Interviewer: The target is the eukaryotic protein Prefoldin subunit 2: MSSSTSKRPSDQELTQTYNTMKSELSSLAQKIGELETEADEHSLVVDTIAPLDGDRKCFRLVGGVLVERTVKEVLPALKTNQEGIRTVTTQLVQTYKKKEDEFMAFQKKYNIQVKQ

The starting minibinder is: SKFFKRMVKKLDEKAPDINGMTPEEIIEEHEEIGEKVLEEIREELKEEDGLDEEEVEEEMKKLRRVMKLYLQYPPPPKNQ

Backbone model:
């Protein structure tokens, strides 16, 4: 049955797939960079607050409302947020590597030659 | 970063005793202090660190982002 042979998709279909994969990689890279910056910002604040006395007054701005807390109450939440950001970043890096491999395999499978 | 550490040092130097303040007073005081500190750092970036205007603006954007996060946790009071 010759319909089972691997026919090459049209040039239009290949171009659309190529651009979609490239766009996915670009979006992941941008998000990873944004999360890395956010994680670094959290690290700076954590390092500054962590040595303070646990009973020291702190305030959180929640939805435009200032809520009174203490260092020992806010530090764990801030560290949890930081850990969450880093966990998501690690997951996105793994996804990026997988998508990058798929993109390279796609280009090799269809012998795609793109300048740049 | 050294500019963030400089910012925190200036905030500590200007920190009021917040004990007994209302939430509204704390917000207003920290916003006023934050703007004074950012302006001092802006001048220092130009004069002491030799940054051009584009570099200064980029660093000021970064510092403003971190200051907003930091000021949710006000600086320690002086003379504790």
């Amino acid at each position: 049955m010759s319909s089972s042979t691997s026919k090459r998709p049209s040039d239009q279909e290949l171009t659309q797939t190529y651009n979609t994969m490239k766009s996915e990689l670009s979006s992941l890279a941008q998000k990873i960079g944004e999360l890395e910056t956010e994680a670094d910002e959290h690290s700076l604040v954590v390092d500054t607050i962590a040595p303070l006395d646990g009973d020291r007054k702190c305030f959180r701005l929640v939805g435009g409302v200032l809520v009174e807390r203490t260092v020992k109450e806010v530090l764990p939440a801030l560290k949890t947020n930081q850990e969450g950001i880093r966990t998501v970043t690690t997951q996105l890096v793994q996804t990026y590597k997988k998508k990058e491999d798929e993109f390279m395999a796609f280009q090799k499978k269809y012998n795609i030659q793109v300048k740049q | 970063s050294k500019f963030f550490k400089r910012m925190v040092k200036k905030l500590d130097e200007k920190a009021p005793d917040i004990n007994g303040m209302t939430p509204e007073e704390i917000i207003e005081e920290h916003e006023e202090i934050g703007e004074k500190v950012l302006e001092e750092i802006r001048e220092e970036l130009k004069e002491e660190d030799g940054l051009d205007e584009e570099e200064v603006e980029e660093e000021m954007k970064k510092l403003r982002r971190v200051m907003k996060l930091y000021l949710q946790y006000p600086p320690p009071p002086k003379n504790q």

Designer: All the structures and effects discussed here are model predictions, and none has been checked by experiment.

Interviewer: What happens with V66Y, in the binder's third helix?

Designer: It is disfavored by the calculation. The binder's Val66 rests against Glu41 on a target helix, and with tyrosine there the model cannot place the binder reliably. A large aromatic ring may not fit where a compact side chain does. The starting design remains the template, the best design so far and the one on which the next substitution is made.

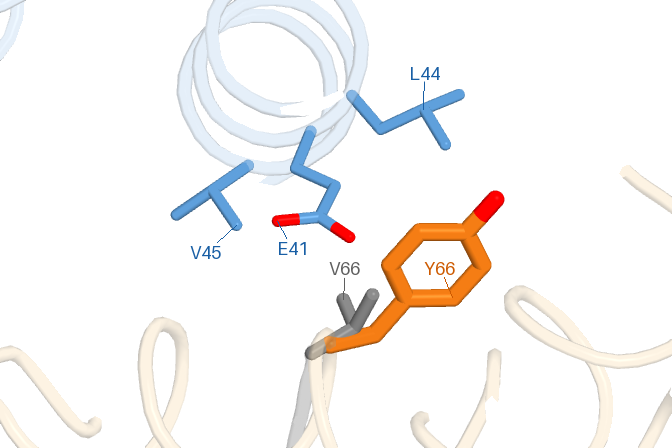
V66Y near the target's Glu41, Leu44 and Val45, with the old side chain in gray, the new one in orange and target residues in blue. Throughout, dashed lines are the polar contacts of just the one model drawn; the discussion ignores those that don't recur across predictions.

Interviewer: And L69A, about a turn along that helix?

Designer: This design is predicted to bind more weakly. The binder's Leu69 lies against the target's His42 and Val45, whereas the alanine version has no dependable bound arrangement. Alanine suits a helix well, so the likelier problem is that its methyl group cannot cover the surface that leucine buries. Leu69 stays.

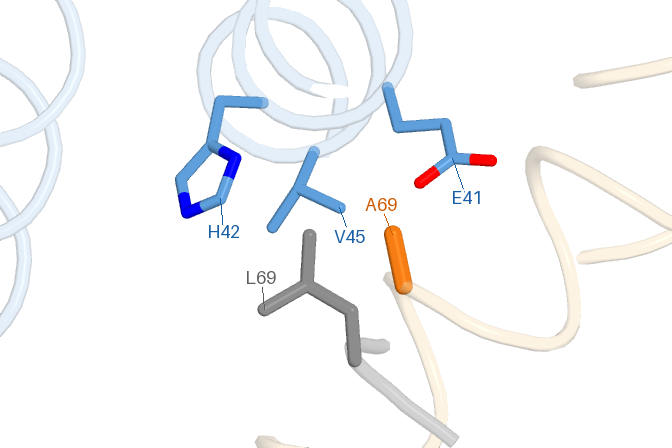
L69A beside the target's Glu41, His42 and Val45.

Interviewer: What about F4Y, in the first helix?

Designer: Predicted affinity is lower, so the template keeps Phe4. That ring touches the target's Leu44, and with tyrosine the binder's placement becomes uncertain. The only addition is a hydroxyl group, which may be crowded, or costly to strip of water beside a hydrophobic residue.

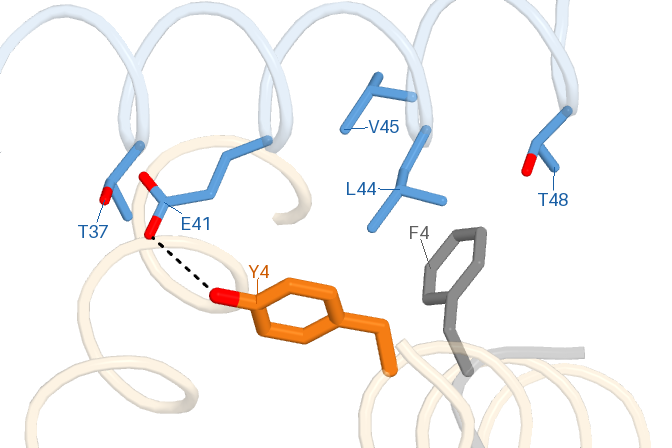
F4Y with the target's Thr37, Glu41, Leu44, Val45 and Thr48.

Interviewer: How does Y70Q fare?

Designer: It is inferior by the score. Tyr70, in the binder's third helix, covers the target's Val45 and Thr48, while the glutamine design yields no trustworthy complex. A flexible, polar side chain is probably a poor replacement for a broad ring lying over their methyl groups. The template is unchanged.

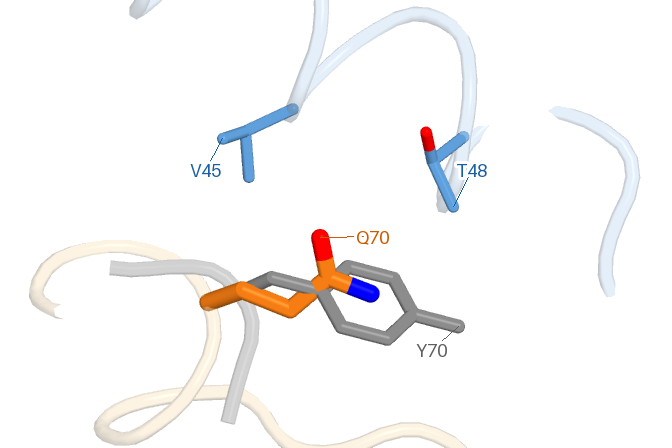
Y70Q next to the target's Val45 and Thr48.

Interviewer: What does I18V do, in the loop after the first helix?

Designer: Predicted affinity is about the same. Both isoleucine and valine meet Phe59, on a strand of the target. Each is branched and hydrophobic, and the extra carbon of isoleucine seems to matter little. With no gain from the swap, Ile18 is retained.

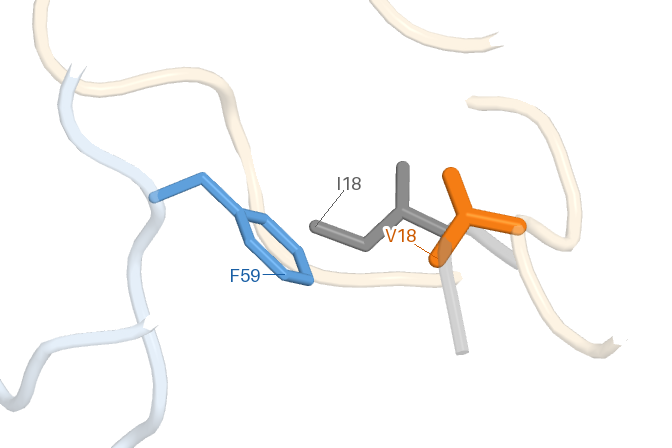
I18V by the target's Phe59, with the old binder superimposed on the new pose.

Interviewer: Suppose R65A and Q72Y are made together in the third helix?

Designer: That design is expected to be a weaker binder and is set aside. In the template, Arg65 forms a salt bridge with the target's Glu41, and Gln72 only grazes the target's Phe59, Arg60 and Leu61. The variant has no well-defined binding mode. Alanine cannot pair with a charge, and tyrosine may crowd the strand, but the two effects cannot be separated.

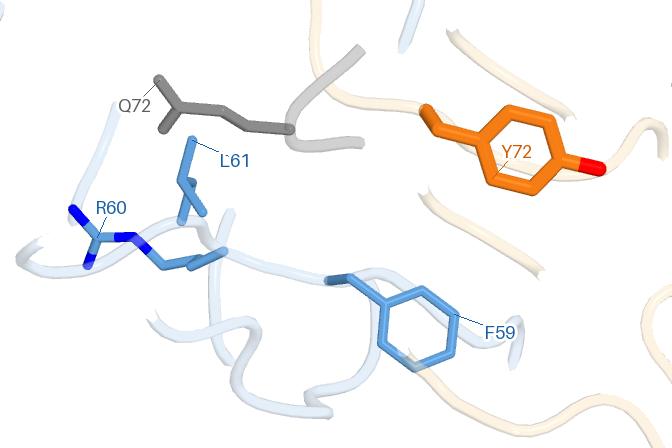
Q72Y near the target's Phe59, Arg60 and Leu61, with the variant overlaid on the earlier design's pose.

Interviewer: What comes of combining F4L with L69P?

Designer: The calculation disfavors the pair, and neither is kept. The binder's Phe4 normally meets the target's Leu44, and its Leu69 meets His42 and Val45; after the change, the model finds no convincing fit. Leucine offers less surface than phenylalanine, while proline lacks the backbone NH that a helix uses for hydrogen bonding. Either could contribute.

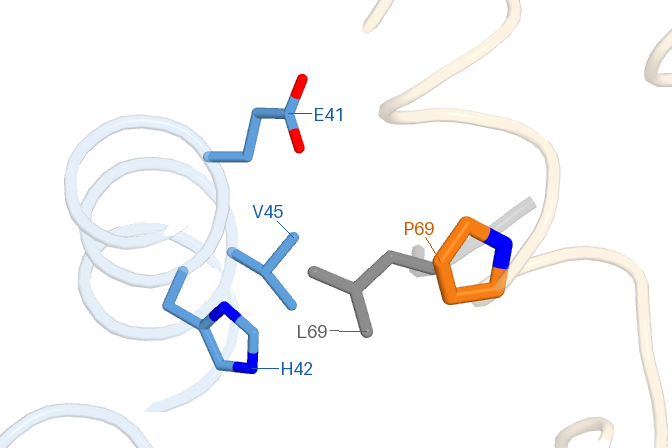
L69P with the target's Glu41, His42 and Val45, the variant being placed on the earlier design's pose.

Interviewer: And two lysines, Q72K and Y73K?

Designer: This design is predicted to bind more weakly, and its position on the target is unresolved. The binder's Gln72 makes only glancing contact, but Tyr73 lies against the target's Arg60, Val74 and Leu78, spanning strand and helix. Losing that ring and bringing positive charges near Arg60 could both hurt, though neither substitution is seen alone. The template stands.

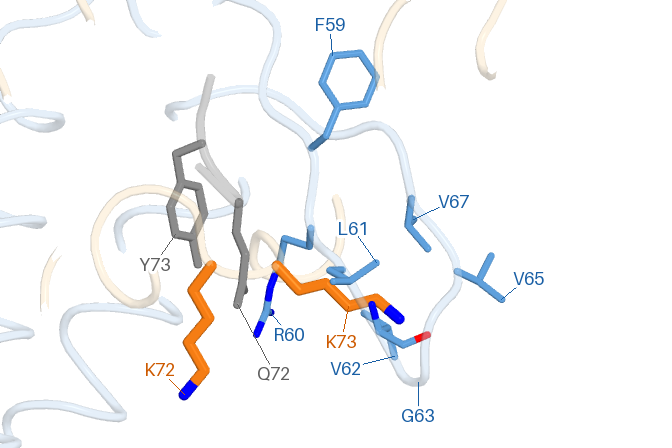
Y73K and Q72K near the target's Phe59, Arg60 and Leu61, with the variant superimposed on the earlier design's pose.

Interviewer: What is the effect of P77I, in the binder's C-terminal tail?

Designer: It is favored by the calculation. Pro77 has no consistent partner on the target, whereas Ile77 settles against the target's Lys57 and Phe59. Isoleucine presumably reaches farther, matching the aromatic ring and the hydrocarbon part of the lysine. This design becomes the template.

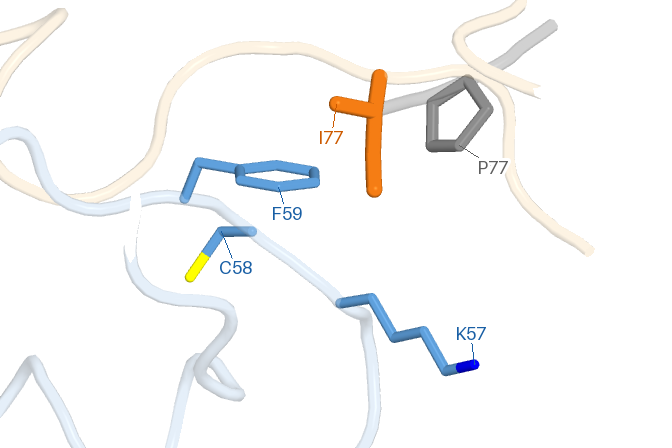
P77I beside the target's Lys57, Cys58 and Phe59, with the old binder overlaid on the new pose.

Interviewer: How about D12L, in the first helix?

Designer: Predicted affinity is lower. In the current template, Asp12 makes a salt bridge with Arg56 in a target loop, while leucine makes no lasting contact. A hydrocarbon side chain cannot complement that positive charge, which plausibly accounts for the loss. Asp12 stays.

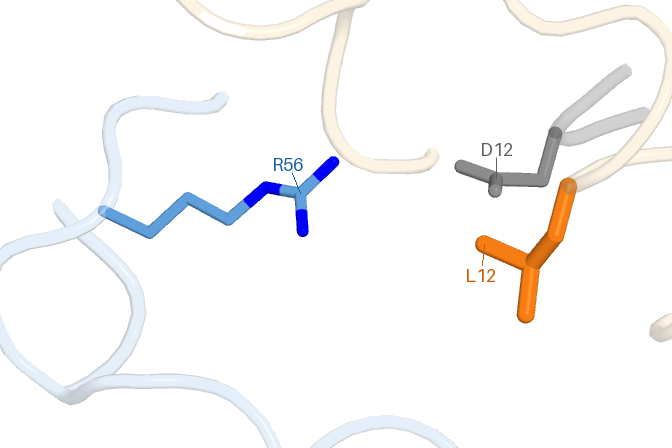
D12L and the target's Arg56.

Interviewer: What does R65L do by itself?

Designer: It is predicted to bind much more weakly and is dropped. The binder's Arg65 both leans on the target's Glu41 and forms a salt bridge with it. With leucine, the model no longer docks the binder with any certainty. This single substitution suggests that the length and positive charge of arginine matter opposite the glutamate.

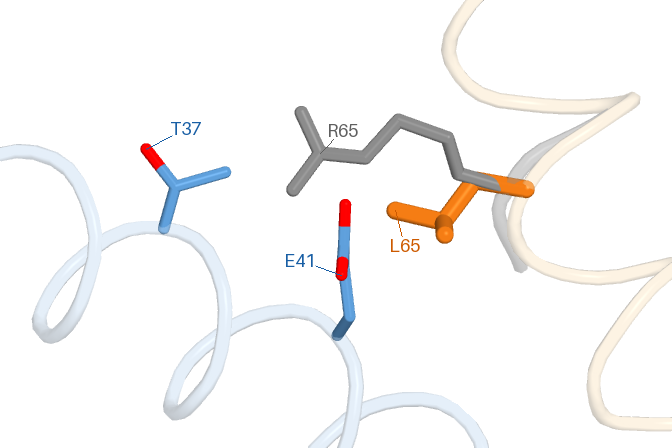
R65L near the target's Thr37 and Glu41, with the variant set onto the earlier design's pose.

Interviewer: And R65F together with L69A?

Designer: That design is far inferior by the score, with no reliable complex. Phenylalanine cannot reproduce the salt bridge to the target's Glu41, and alanine is probably too short to replace leucine against the target's Glu41, His42 and Val45. L69A is already disfavored alone on the starting design, so the share due to R65F is unknown. The template holds.

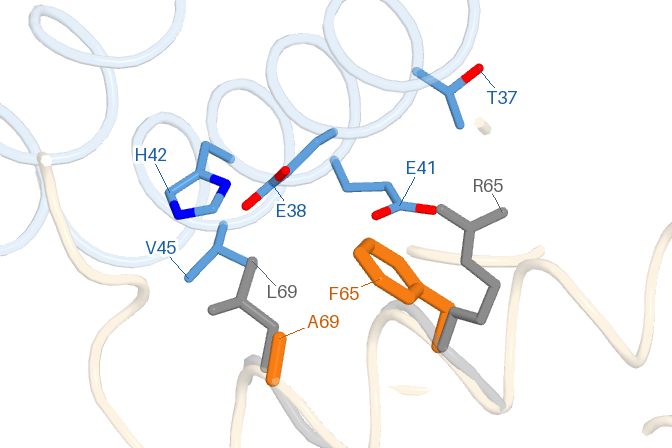
R65F and L69A with the target's Thr37, Glu38, Glu41, His42 and Val45, the variant being overlaid on the earlier design's pose.

Interviewer: What happens with P74M and Q80H, both in the tail?

Designer: The design is expected to be a stronger binder, and both substitutions enter the template. The binder's Pro74 touches the target's Ile49 and Cys58; Met74 keeps these and also reaches Arg56 and Val71. Its long, flexible side chain seems suited to this largely hydrophobic site. At the binder's end, Gln80 has no regular partner, while His80 rests against the target's Arg56 and hydrogen bonds to it. Either or both may supply the gain.

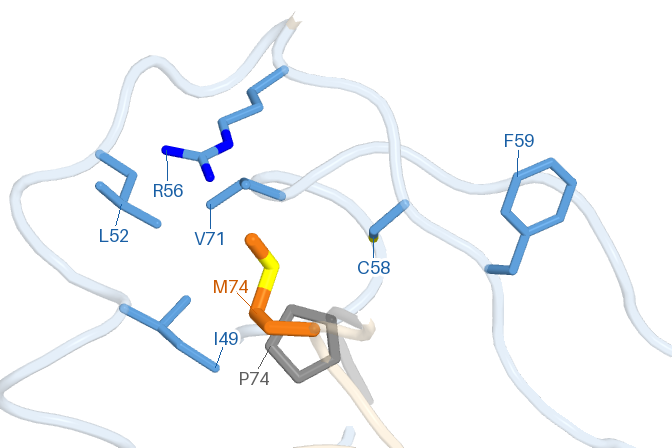
P74M among the target's Ile49, Leu52, Arg56, Cys58, Phe59 and Val71.

Interviewer: On that template, how does D12N with R65L turn out?

Designer: It is disfavored by the calculation and is not carried forward. The binder's residue 12 only brushes the target's Arg56 here, whether aspartate or asparagine. Leu65 loses the salt bridge and scarcely reaches the target's Glu41, and the binder's Ile18 loses contact with the target's Phe59. The missing charge pair fits the earlier R65L result, although D12N may also play a part.

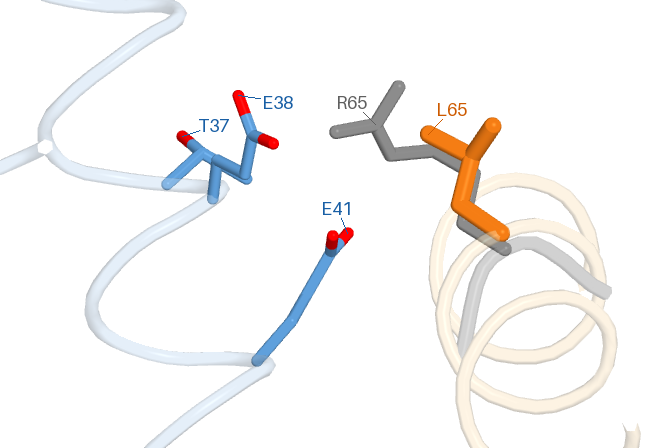
R65L beside the target's Thr37, Glu38 and Glu41.

Interviewer: What about L69I?

Designer: The calculation rates it about level with the template, so Leu69 remains. Isoleucine meets the same target residues, Glu41, His42 and Val45, and the binder's Tyr73 picks up a contact with the target's Ala77 without a clear benefit. Considering alanine's result too, position 69 appears to need hydrophobic bulk more than a particular branching pattern.

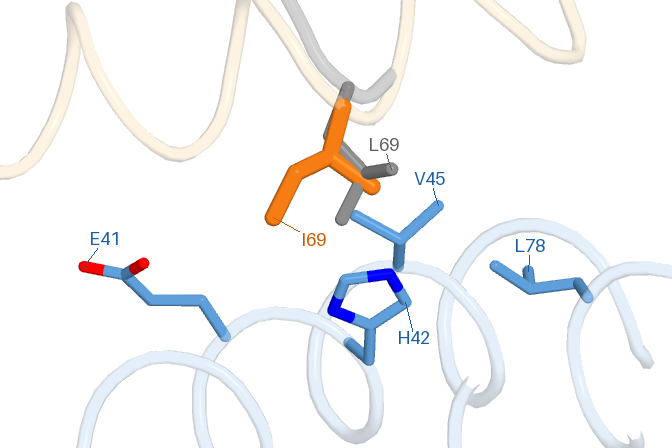
L69I with the target's Glu41, His42, Val45 and Leu78.

Interviewer: And P75I, in the tail?

Designer: It is predicted to bind more tightly and becomes the template. The binder's Pro75 already touches the target's Phe59. Ile75 keeps that contact and adds a hydrogen bond between their backbones. Unlike proline, isoleucine has an NH to donate, which probably helps the tail pair with the target strand. Elsewhere, the binder's Tyr70, Tyr73 and Ile77 gain contact with the target's Ile49, Ala77 and Lys57, respectively, so the benefit may be spread out.

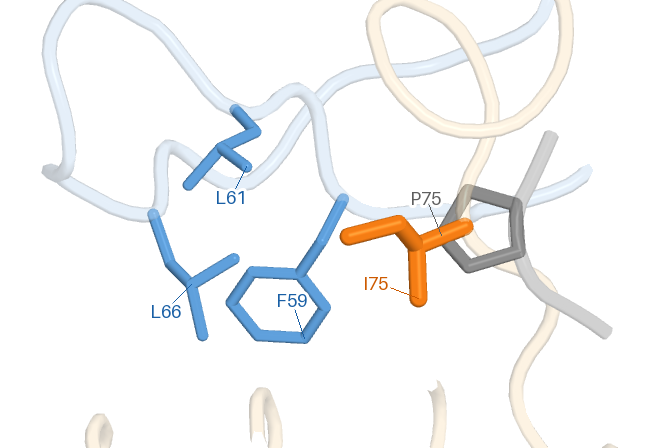
P75I near the target's Phe59, Leu61 and Leu66.

Interviewer: Which design is best overall?

Designer: This last one, carrying P74M, P75I, P77I and Q80H. Its predicted affinity is far higher than that of the starting design, and its interface is modelled with confidence. Its sequence is: SKFFKRMVKKLDEKAPDINGMTPEEIIEEHEEIGEKVLEEIREELKEEDGLDEEEVEEEMKKLRRVMKLYLQYMIPIKNH

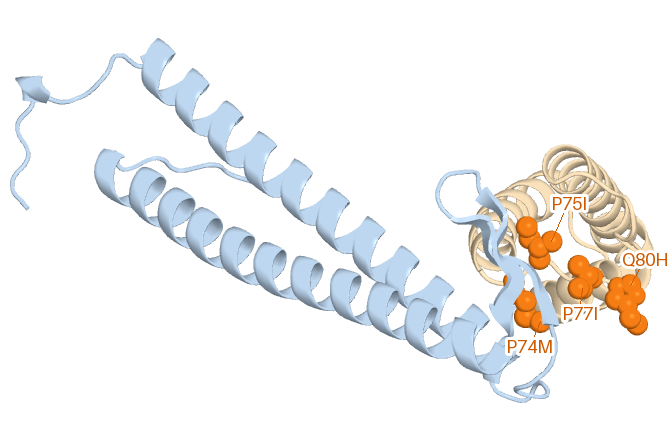
The final complex, with the target in pale blue, the binder in pale orange and the side chains that differ from the start as orange spheres.

Interviewer: What does this target want from a binder?

Designer: Along the target helix bearing Leu44 and Val45, the predictions favor well-fitted nonpolar surfaces from the binder: phenylalanine at 4, compact valine at 66, leucine or isoleucine at 69 and tyrosine at 70. They favor Arg65 opposite the target's Glu41 and Asp12 opposite its Arg56. The binder's Tyr73 lies against the target's Arg60, Val74, Ala77 and Leu78 and hydrogen bonds to Asn81, though it is never varied alone.

Along the target strand, they favor isoleucine over proline at binder positions 75 and 77, with backbone hydrogen bonds from the binder's Gln72 and Ile75 to the target's Leu61 and Phe59. Isoleucine or valine serves at 18. Met74 fits among the target's Ile49, Cys58 and Val71, but shares its credit with His80, which is not among the main contacts of the final model.

The predictions argue against replacing the salt-bridging residues with hydrophobic ones, shrinking Leu69, putting tyrosine at 4 or 66, or trading Tyr70 for glutamine. They favor preserving those helical contacts while giving the tail hydrophobic reach and a backbone free to pair with the target's strand.